Researcher: The target is an HPt domain-containing protein from Paracoccaceae: MAAITRLEPSESIAVDCSAVATLFRTHGSLLAEDVLMGHVEQITDRIAALDAAIGTPGCAPIAETARMLSGLATEIGLTSLAHTLTAVAQAETAGNHAAVPALWNRVKRIGDLSLVRLWDMPQLRM

The starting binder is a nanobody: QVQLQESGGGLVQPGGSLRLSCAASGSVSRFNIMGWYRQTPGNQRELVATIRTLGYKEYADSLKGRFTISRENAENTVYLQMNSLKPEDTAIYYCKYTQLPPRSGESEYWGQGTQVTVSS

Predicted complex (target, then binder):
């Protein structure tokens, strides 16, 4: 119980470097950056919109939105973010509303930290 | 480019509180880091706190528990709540804005600074 709880929320931020490399190899630098930034913008906009709904219970389709965002995160290699968003969707679907606020705080932290890992990737640095 | 407007500084007695604000305007990027640094005469600017677009926060270790950073993304504004102020907190407080990704052109911007003075 105790050790498992601490390890999951903040242990590591995984980015699938293969997914990012494939995107750049397939599209070239300019187009790949546009696609990646478009996904990041959509993810961050929707997280911000859902954040308001988390604070106002019963207002939004939290599970469906979290699943959609998990898919977008997966497409650009943000693996830890995708897994955490899936956990939000699963908790909401299961009616485990007590777990959702803590999972949501993890989404926000992992999202911001995932961007740090993404910006450090060689394809984005030149 | 990006302009930063700080406010909220001033004179306060030890143990008091102040709330600083910094509003970003101009070509503000969707992804950014905003934060506060402070400087005393003869010293380099030192980190106080940063906050990222989704709300991830970092603080200088010595200031944890006394200072709280927050942001209002709709207005591109960051706040620093400073509690239990001490004379050693006296400094010019600067807002900093960092555009993400920091790949081309000018990506870091500084405010003009706001004076905080903690004195009996």
């Amino acid at each position: 119980m105790a050790a498992i709880t601490r390890l999951e929320p903040s242990e590591s931020i995984a980015v699938d470097c293969s997914a990012v490399a494939t995107l750049f190899r397939t599209h070239g630098s300019l187009l790949a950056e546009d696609v990646l930034m478009g996904h990041v913008e959509q993810i961050t906009d929707r997280i911000a919109a859902l954040d308001a709904a988390i604070g106002t219970p019963g207002c939004a389709p939290i599970a469906e939105t979290a699943r959609m965002l998990s898919g977008l995160a997966t497409e650009i290699g943000l693996t830890s973010l995708a897994h955490t968003l899936t956990a939000v969707a699963q908790a909401e679907t299961a009616g485990n509303h007590a777990a959702v606020p803590a999972l949501w705080n993890r989404v926000k932290r992992i999202g911001d930290l995932s961007l740090v890992r993404l910006w450090d990737m060689p394809q984005l640095r030149m | 480019q990006v302009q930063l407007q700080e406010s909220g500084g001033g004179l306060v007695q030890p143990g008091g509180s102040l709330r600083l604000s910094c509003a970003a305007s101009g070509s503000v990027s969707r992804f950014n880091i905003m934060g506060w640094y402070r400087q005393t005469p003869g010293n380099q600017r030192e980190l106080v706190a940063t906050i990222r677009t989704l709300g991830y926060k970092e603080y200088a270790d010595s200031l944890k528990g006394r200072f709280t950073i927050s942001r209002e993304n709709a207005e591109n504004t960051v706040y620093l709540q400073m509690n239990s102020l001490k004379p050693e907190d006296t400094a010019i407080y600067y807002c900093k804005y960092t555009q993400l990704p920091p790949r081309s052109g000018e990506s870091e911007y500084w405010g003009q600074g706001t004076q905080v003075t903690v004195s009996s």

Numbering runs sequentially along each chain, with no antibody scheme. Where is the site?

Modeller: On a largely helical target surface, spanning Met37 to Ile47 and Arg109 to Trp119. The binder meets it through Arg30 and Phe31 in CDR1, Arg52 and Leu54 to Tyr56 in CDR2, and Pro101 in CDR3. Every structure and outcome here is computed, not measured.

Researcher: The first design combines Pro101Ser and Glu106Arg in CDR3. Pro101 rests on target Trp119, while Glu106 has no steady partner.

Modeller: It ranks better and becomes the incumbent, the design to beat. The pose shifts: Ser101 makes no steady contact, binder Pro102 takes over at Trp119, and binder Arg103 reaches target Leu124 and Met126. Arg106 forms a salt bridge with target Asp120. That charge pairing plausibly helps, but neither swap can be credited alone.

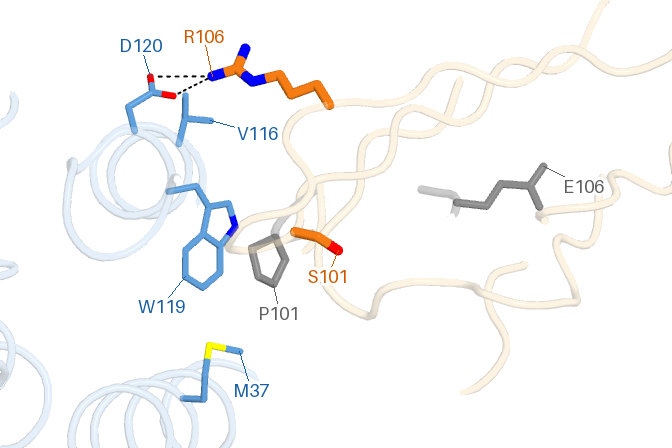
Pro101Ser and Glu106Arg with target Trp119 and Asp120; old side chains are gray, new ones orange and target residues blue. These views use one predicted model apiece and draw its polar contacts as dashes; the discussion ignores those that don't recur across predictions.

Researcher: What about Gly55Tyr in CDR2? The glycine's backbone hydrogen-bonds to target Asp112.

Modeller: The calculation disfavors it. Tyr55 reaches target Ala48 but loses that bond. Glycine may permit a backbone shape that tyrosine cannot easily adopt.

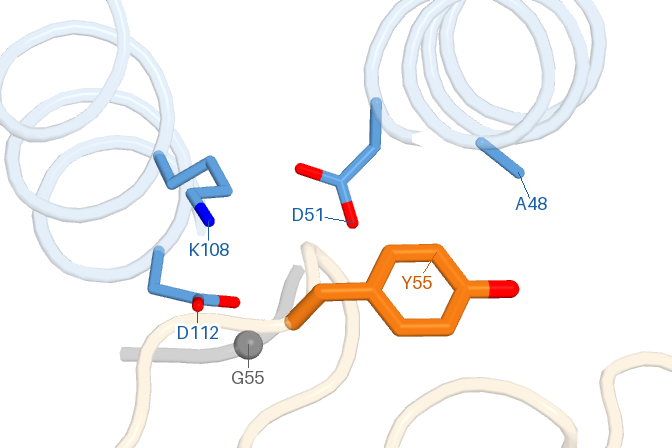
Gly55Tyr with target Ala48 and Asp112.

Researcher: And Arg30Asp in CDR1? The arginine lies against target Glu41, hydrogen-bonds to Thr44 and forms a salt bridge with Asp45.

Modeller: That ranks far worse, and no reliable placement emerges. A negative charge facing two acidic residues probably turns attraction into repulsion.

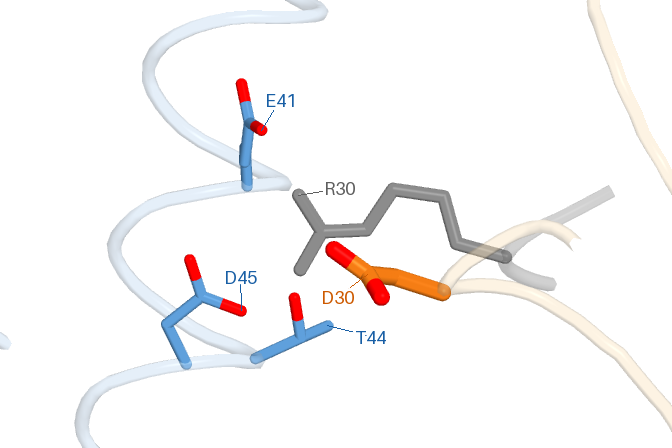
Arg30Asp with target Glu41, Thr44 and Asp45.

Researcher: Take Phe31Met with Thr53Ser. Phe31 touches target Met37, Val40, Leu115 and Trp119, and Thr53 has a backbone hydrogen bond to Asp112.

Modeller: The pair is strongly disfavored, leaving the binder's position uncertain. Flexible methionine may fill that hydrophobic patch less well than a ring, though the serine could also contribute.

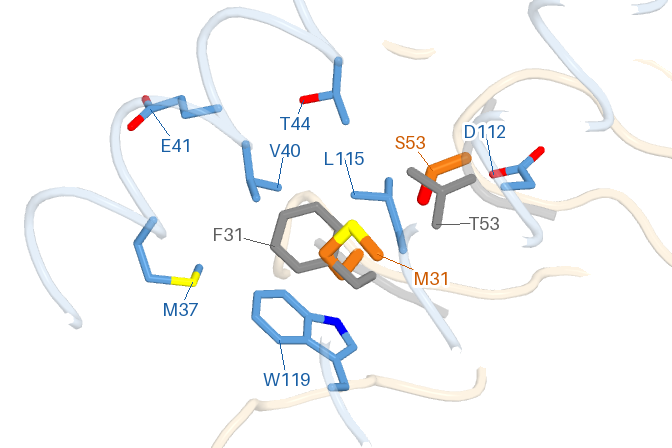
Phe31Met and Thr53Ser with target Met37, Val40, Asp112, Leu115 and Trp119.

Researcher: How does Phe31Ser fare alone, replacing the ring on that same patch?

Modeller: Far worse than the incumbent, again without a trustworthy pose. Small, polar serine presumably leaves the nonpolar surface uncovered.

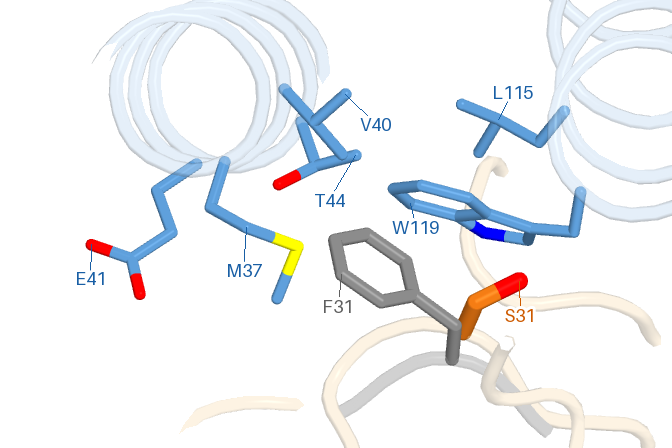
Phe31Ser with target Met37, Val40, Leu115 and Trp119.

Researcher: Consider Arg30Tyr, where the arginine engages target Glu41, Thr44 and Asp45.

Modeller: The calculation strongly disfavors it and cannot dock it with confidence. Tyrosine can donate a hydrogen bond, but in this background that apparently does not replace the positive charge.

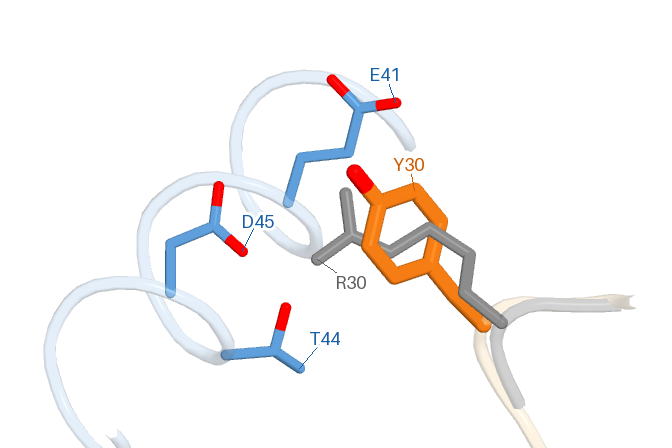
Arg30Tyr with target Glu41, Thr44 and Asp45.

Researcher: In CDR2, Arg52 leans on target Asp112. What does Arg52Tyr do?

Modeller: It ranks far better and is carried forward. Tyr52 still touches Asp112 and adds target Leu113 and Val116, although binder Phe31 loses Leu115 and Trp119. The ring likely suits those hydrophobic neighbours, and the arginine had no salt bridge to give up.

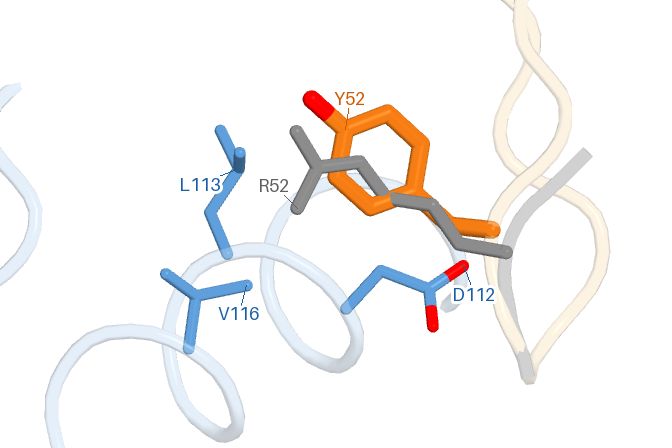
Arg52Tyr with target Asp112, Leu113 and Val116.

Researcher: On that incumbent, take Arg30Tyr together with Thr53Phe. Arg30 pairs with target Asp45, and Thr53 bonds to Asp112 through the backbone.

Modeller: The ranking is about level, so neither swap is kept. Tyr30 lies against target Met37, Glu41 and Thr44, hydrogen-bonding to Thr44 and Asp45. Phe53 retains the backbone bond, and binder Phe31 moves toward target Leu115 and Trp119. Tyr30 is thus tolerated here, but whether Tyr52, Phe53 or both allow this is unresolved.

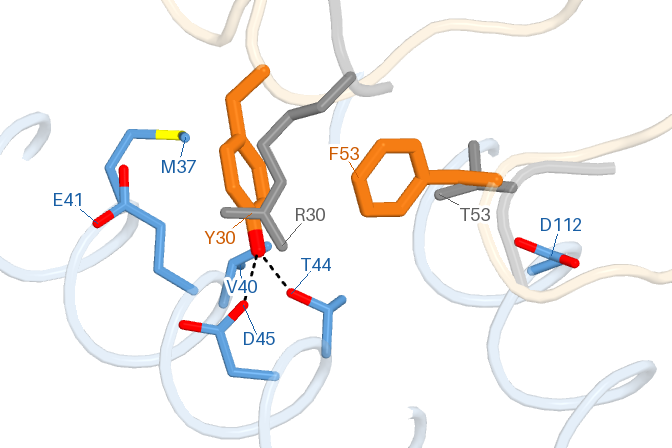
Arg30Tyr and Thr53Phe with target Met37, Glu41, Thr44, Asp45 and Asp112.

Researcher: What of Leu100Thr in CDR3, where leucine touches target Trp119?

Modeller: The calculation has no real preference, and leucine stays. Threonine also touches Trp119, so a smaller side chain seems sufficient in this pose.

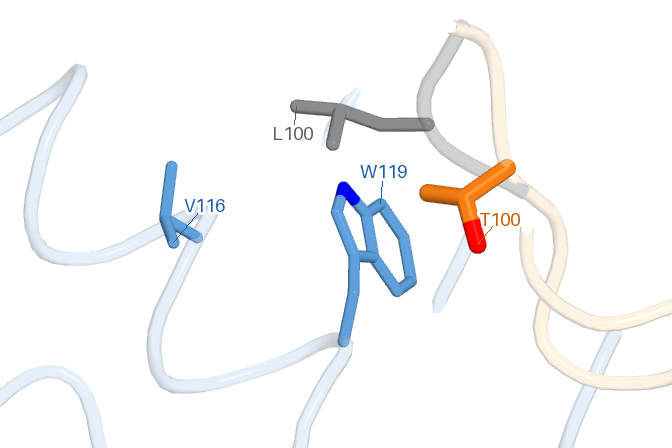
Leu100Thr with target Val116 and Trp119.

Researcher: Tyr56 in CDR2 hydrogen-bonds to target Arg6, lies along Arg109, Asp112 and Leu113, and has a backbone bond to Asp112. What happens with Tyr56Arg?

Modeller: This design ranks far worse. Arg56 keeps the Arg109 and Asp112 contacts but loses Arg6 and Leu113. The likely cost is trading an aromatic surface for a positive charge near target arginines.

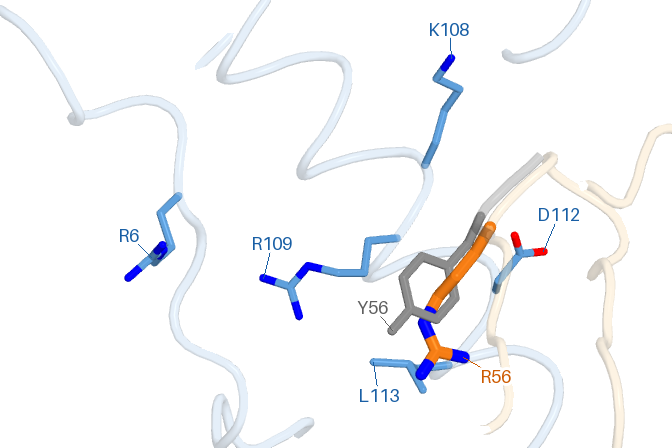
Tyr56Arg with target Arg6, Arg109, Asp112 and Leu113.

Researcher: And Arg30Ala, at the position paired with target Asp45?

Modeller: It is disfavored. Ala30 touches only target Glu41 and the pose shifts, with binder Phe31 leaving Met37, Val40 and Glu41 for Asp112, Leu115 and Val116. The link to Asp45 probably helps hold CDR1 in place.

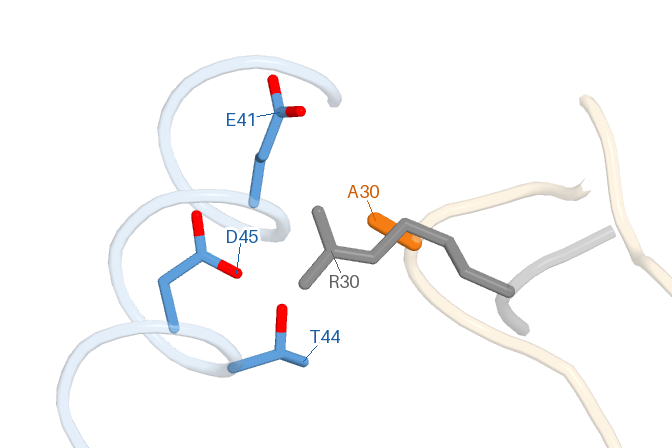
Arg30Ala with target Glu41, Thr44 and Asp45.

Researcher: Take Phe31Leu with Tyr52Leu. Phe31 covers target Met37, Val40, Glu41 and Thr44, while Tyr52 covers Asp112, Leu113 and Val116.

Modeller: Together they rank worse, so both rings stay. Leu31 touches target Val40 and Leu115, and Leu52 only Asp112. Binder Arg30 gains a salt bridge with Glu41, yet the smaller side chains seem to cover too little. Their separate costs are unknown.

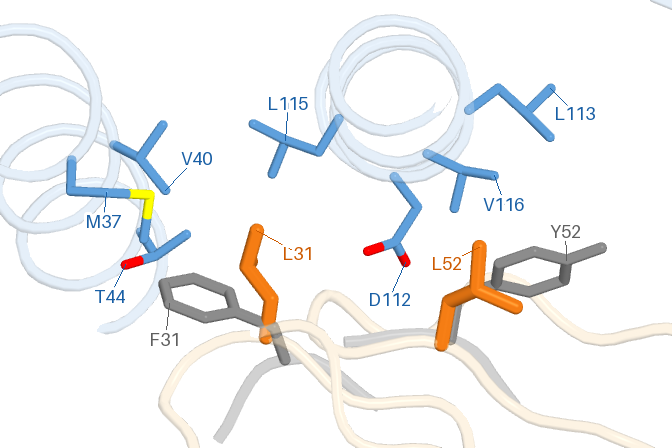
Phe31Leu and Tyr52Leu with target Met37, Val40, Asp112, Leu113, Leu115 and Val116.

Researcher: Ser101 in CDR3 only grazes target Trp119 and Arg125. How does Ser101His compare?

Modeller: It roughly ties with the incumbent, which remains. Histidine finds no lasting partner, suggesting this side chain contributes little to the interface.

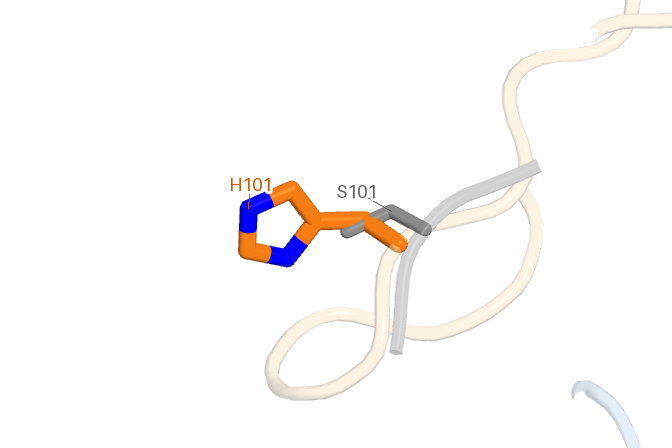
Ser101His, with no target residue close enough to be drawn.

Researcher: What about Pro102Lys next door? The proline sits against target Glu33, Met37 and Trp119.

Modeller: The calculation favors it, making it the incumbent. The pose shifts, and Lys102 takes over the salt bridge to target Asp120 from binder Arg106. Binder Phe31 regains Trp119, Leu100 reaches Leu115, and Arg103 touches Met126. Since the bridge merely changes hands, the gain may come from the loop settling differently.

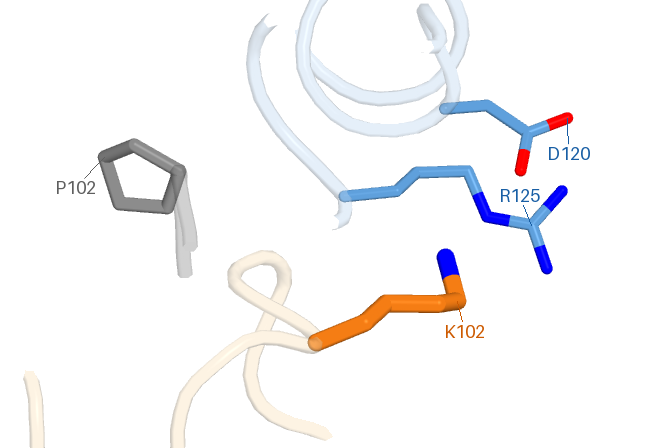
Pro102Lys with target Asp120 and Arg125, the old binder laid onto the new pose.

Researcher: And Arg103Phe? This CDR3 arginine forms a salt bridge with target Glu33, hydrogen-bonds to the backbone of Gln123 and Leu124, and touches Leu124 and Met126.

Modeller: It ranks worse and is dropped. In a shifted pose, Phe103 meets target Leu36, Met37, Trp119 and Leu124. Binder Arg106 recovers Asp120, while Leu100 loses Leu115. The new hydrophobic contacts apparently do not repay the lost polar ones.

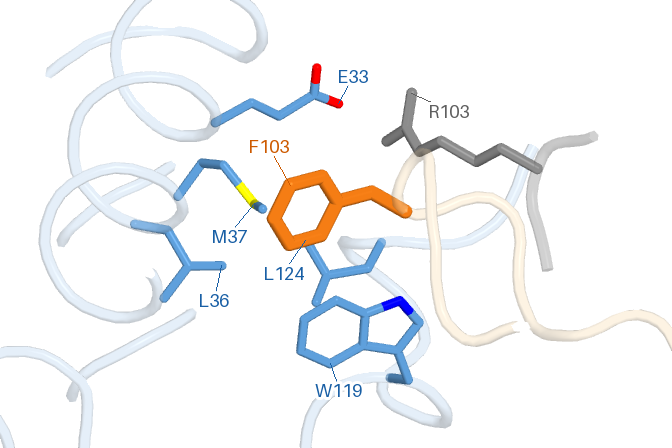
Arg103Phe with target Glu33, Leu36, Met37, Trp119 and Leu124, the old binder laid onto the new pose.

Researcher: Which design is best overall?

Modeller: The one carrying Arg52Tyr, Pro101Ser, Pro102Lys and Glu106Arg. It ranks far better than the start, with a confidently predicted interface: QVQLQESGGGLVQPGGSLRLSCAASGSVSRFNIMGWYRQTPGNQRELVATIYTLGYKEYADSLKGRFTISRENAENTVYLQMNSLKPEDTAIYYCKYTQLSKRSGRSEYWGQGTQVTVSS

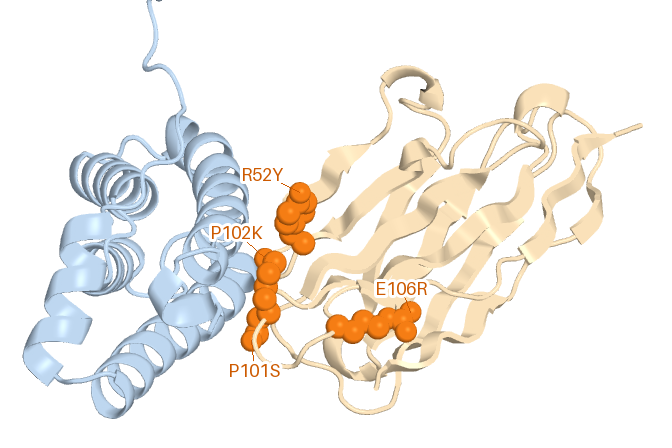
The final complex, with the target pale blue, the binder pale orange and side chains that differ from the start as orange spheres.

Researcher: So what does this target want from a binder?

Modeller: The predictions favor aromatic rings on its hydrophobic patches: binder Phe31 over target Met37, Val40 and Trp119, Tyr52 over Leu113 and Val116, and Tyr56 along Arg109 and Leu113. They also favor a CDR2 backbone that hydrogen-bonds to target Asp112 from positions 53 to 56, with glycine kept at 55.

Around that core, they favor positive side chains facing the target's acids: binder Arg30 at Asp45, Lys102 at Asp120 and Arg103 at Glu33. Positions 100 and 101 appear more forgiving.

The calculations argue against an acid or alanine at 30, serine at 31, leucines at 31 and 52 together, tyrosine at 55, arginine at 56 and phenylalanine at 103. Tyrosine at 30 is tolerated only in some backgrounds. A nearby acid alone is no reason to choose arginine: at both 52 and 56, beside target Asp112, tyrosine ranks far better.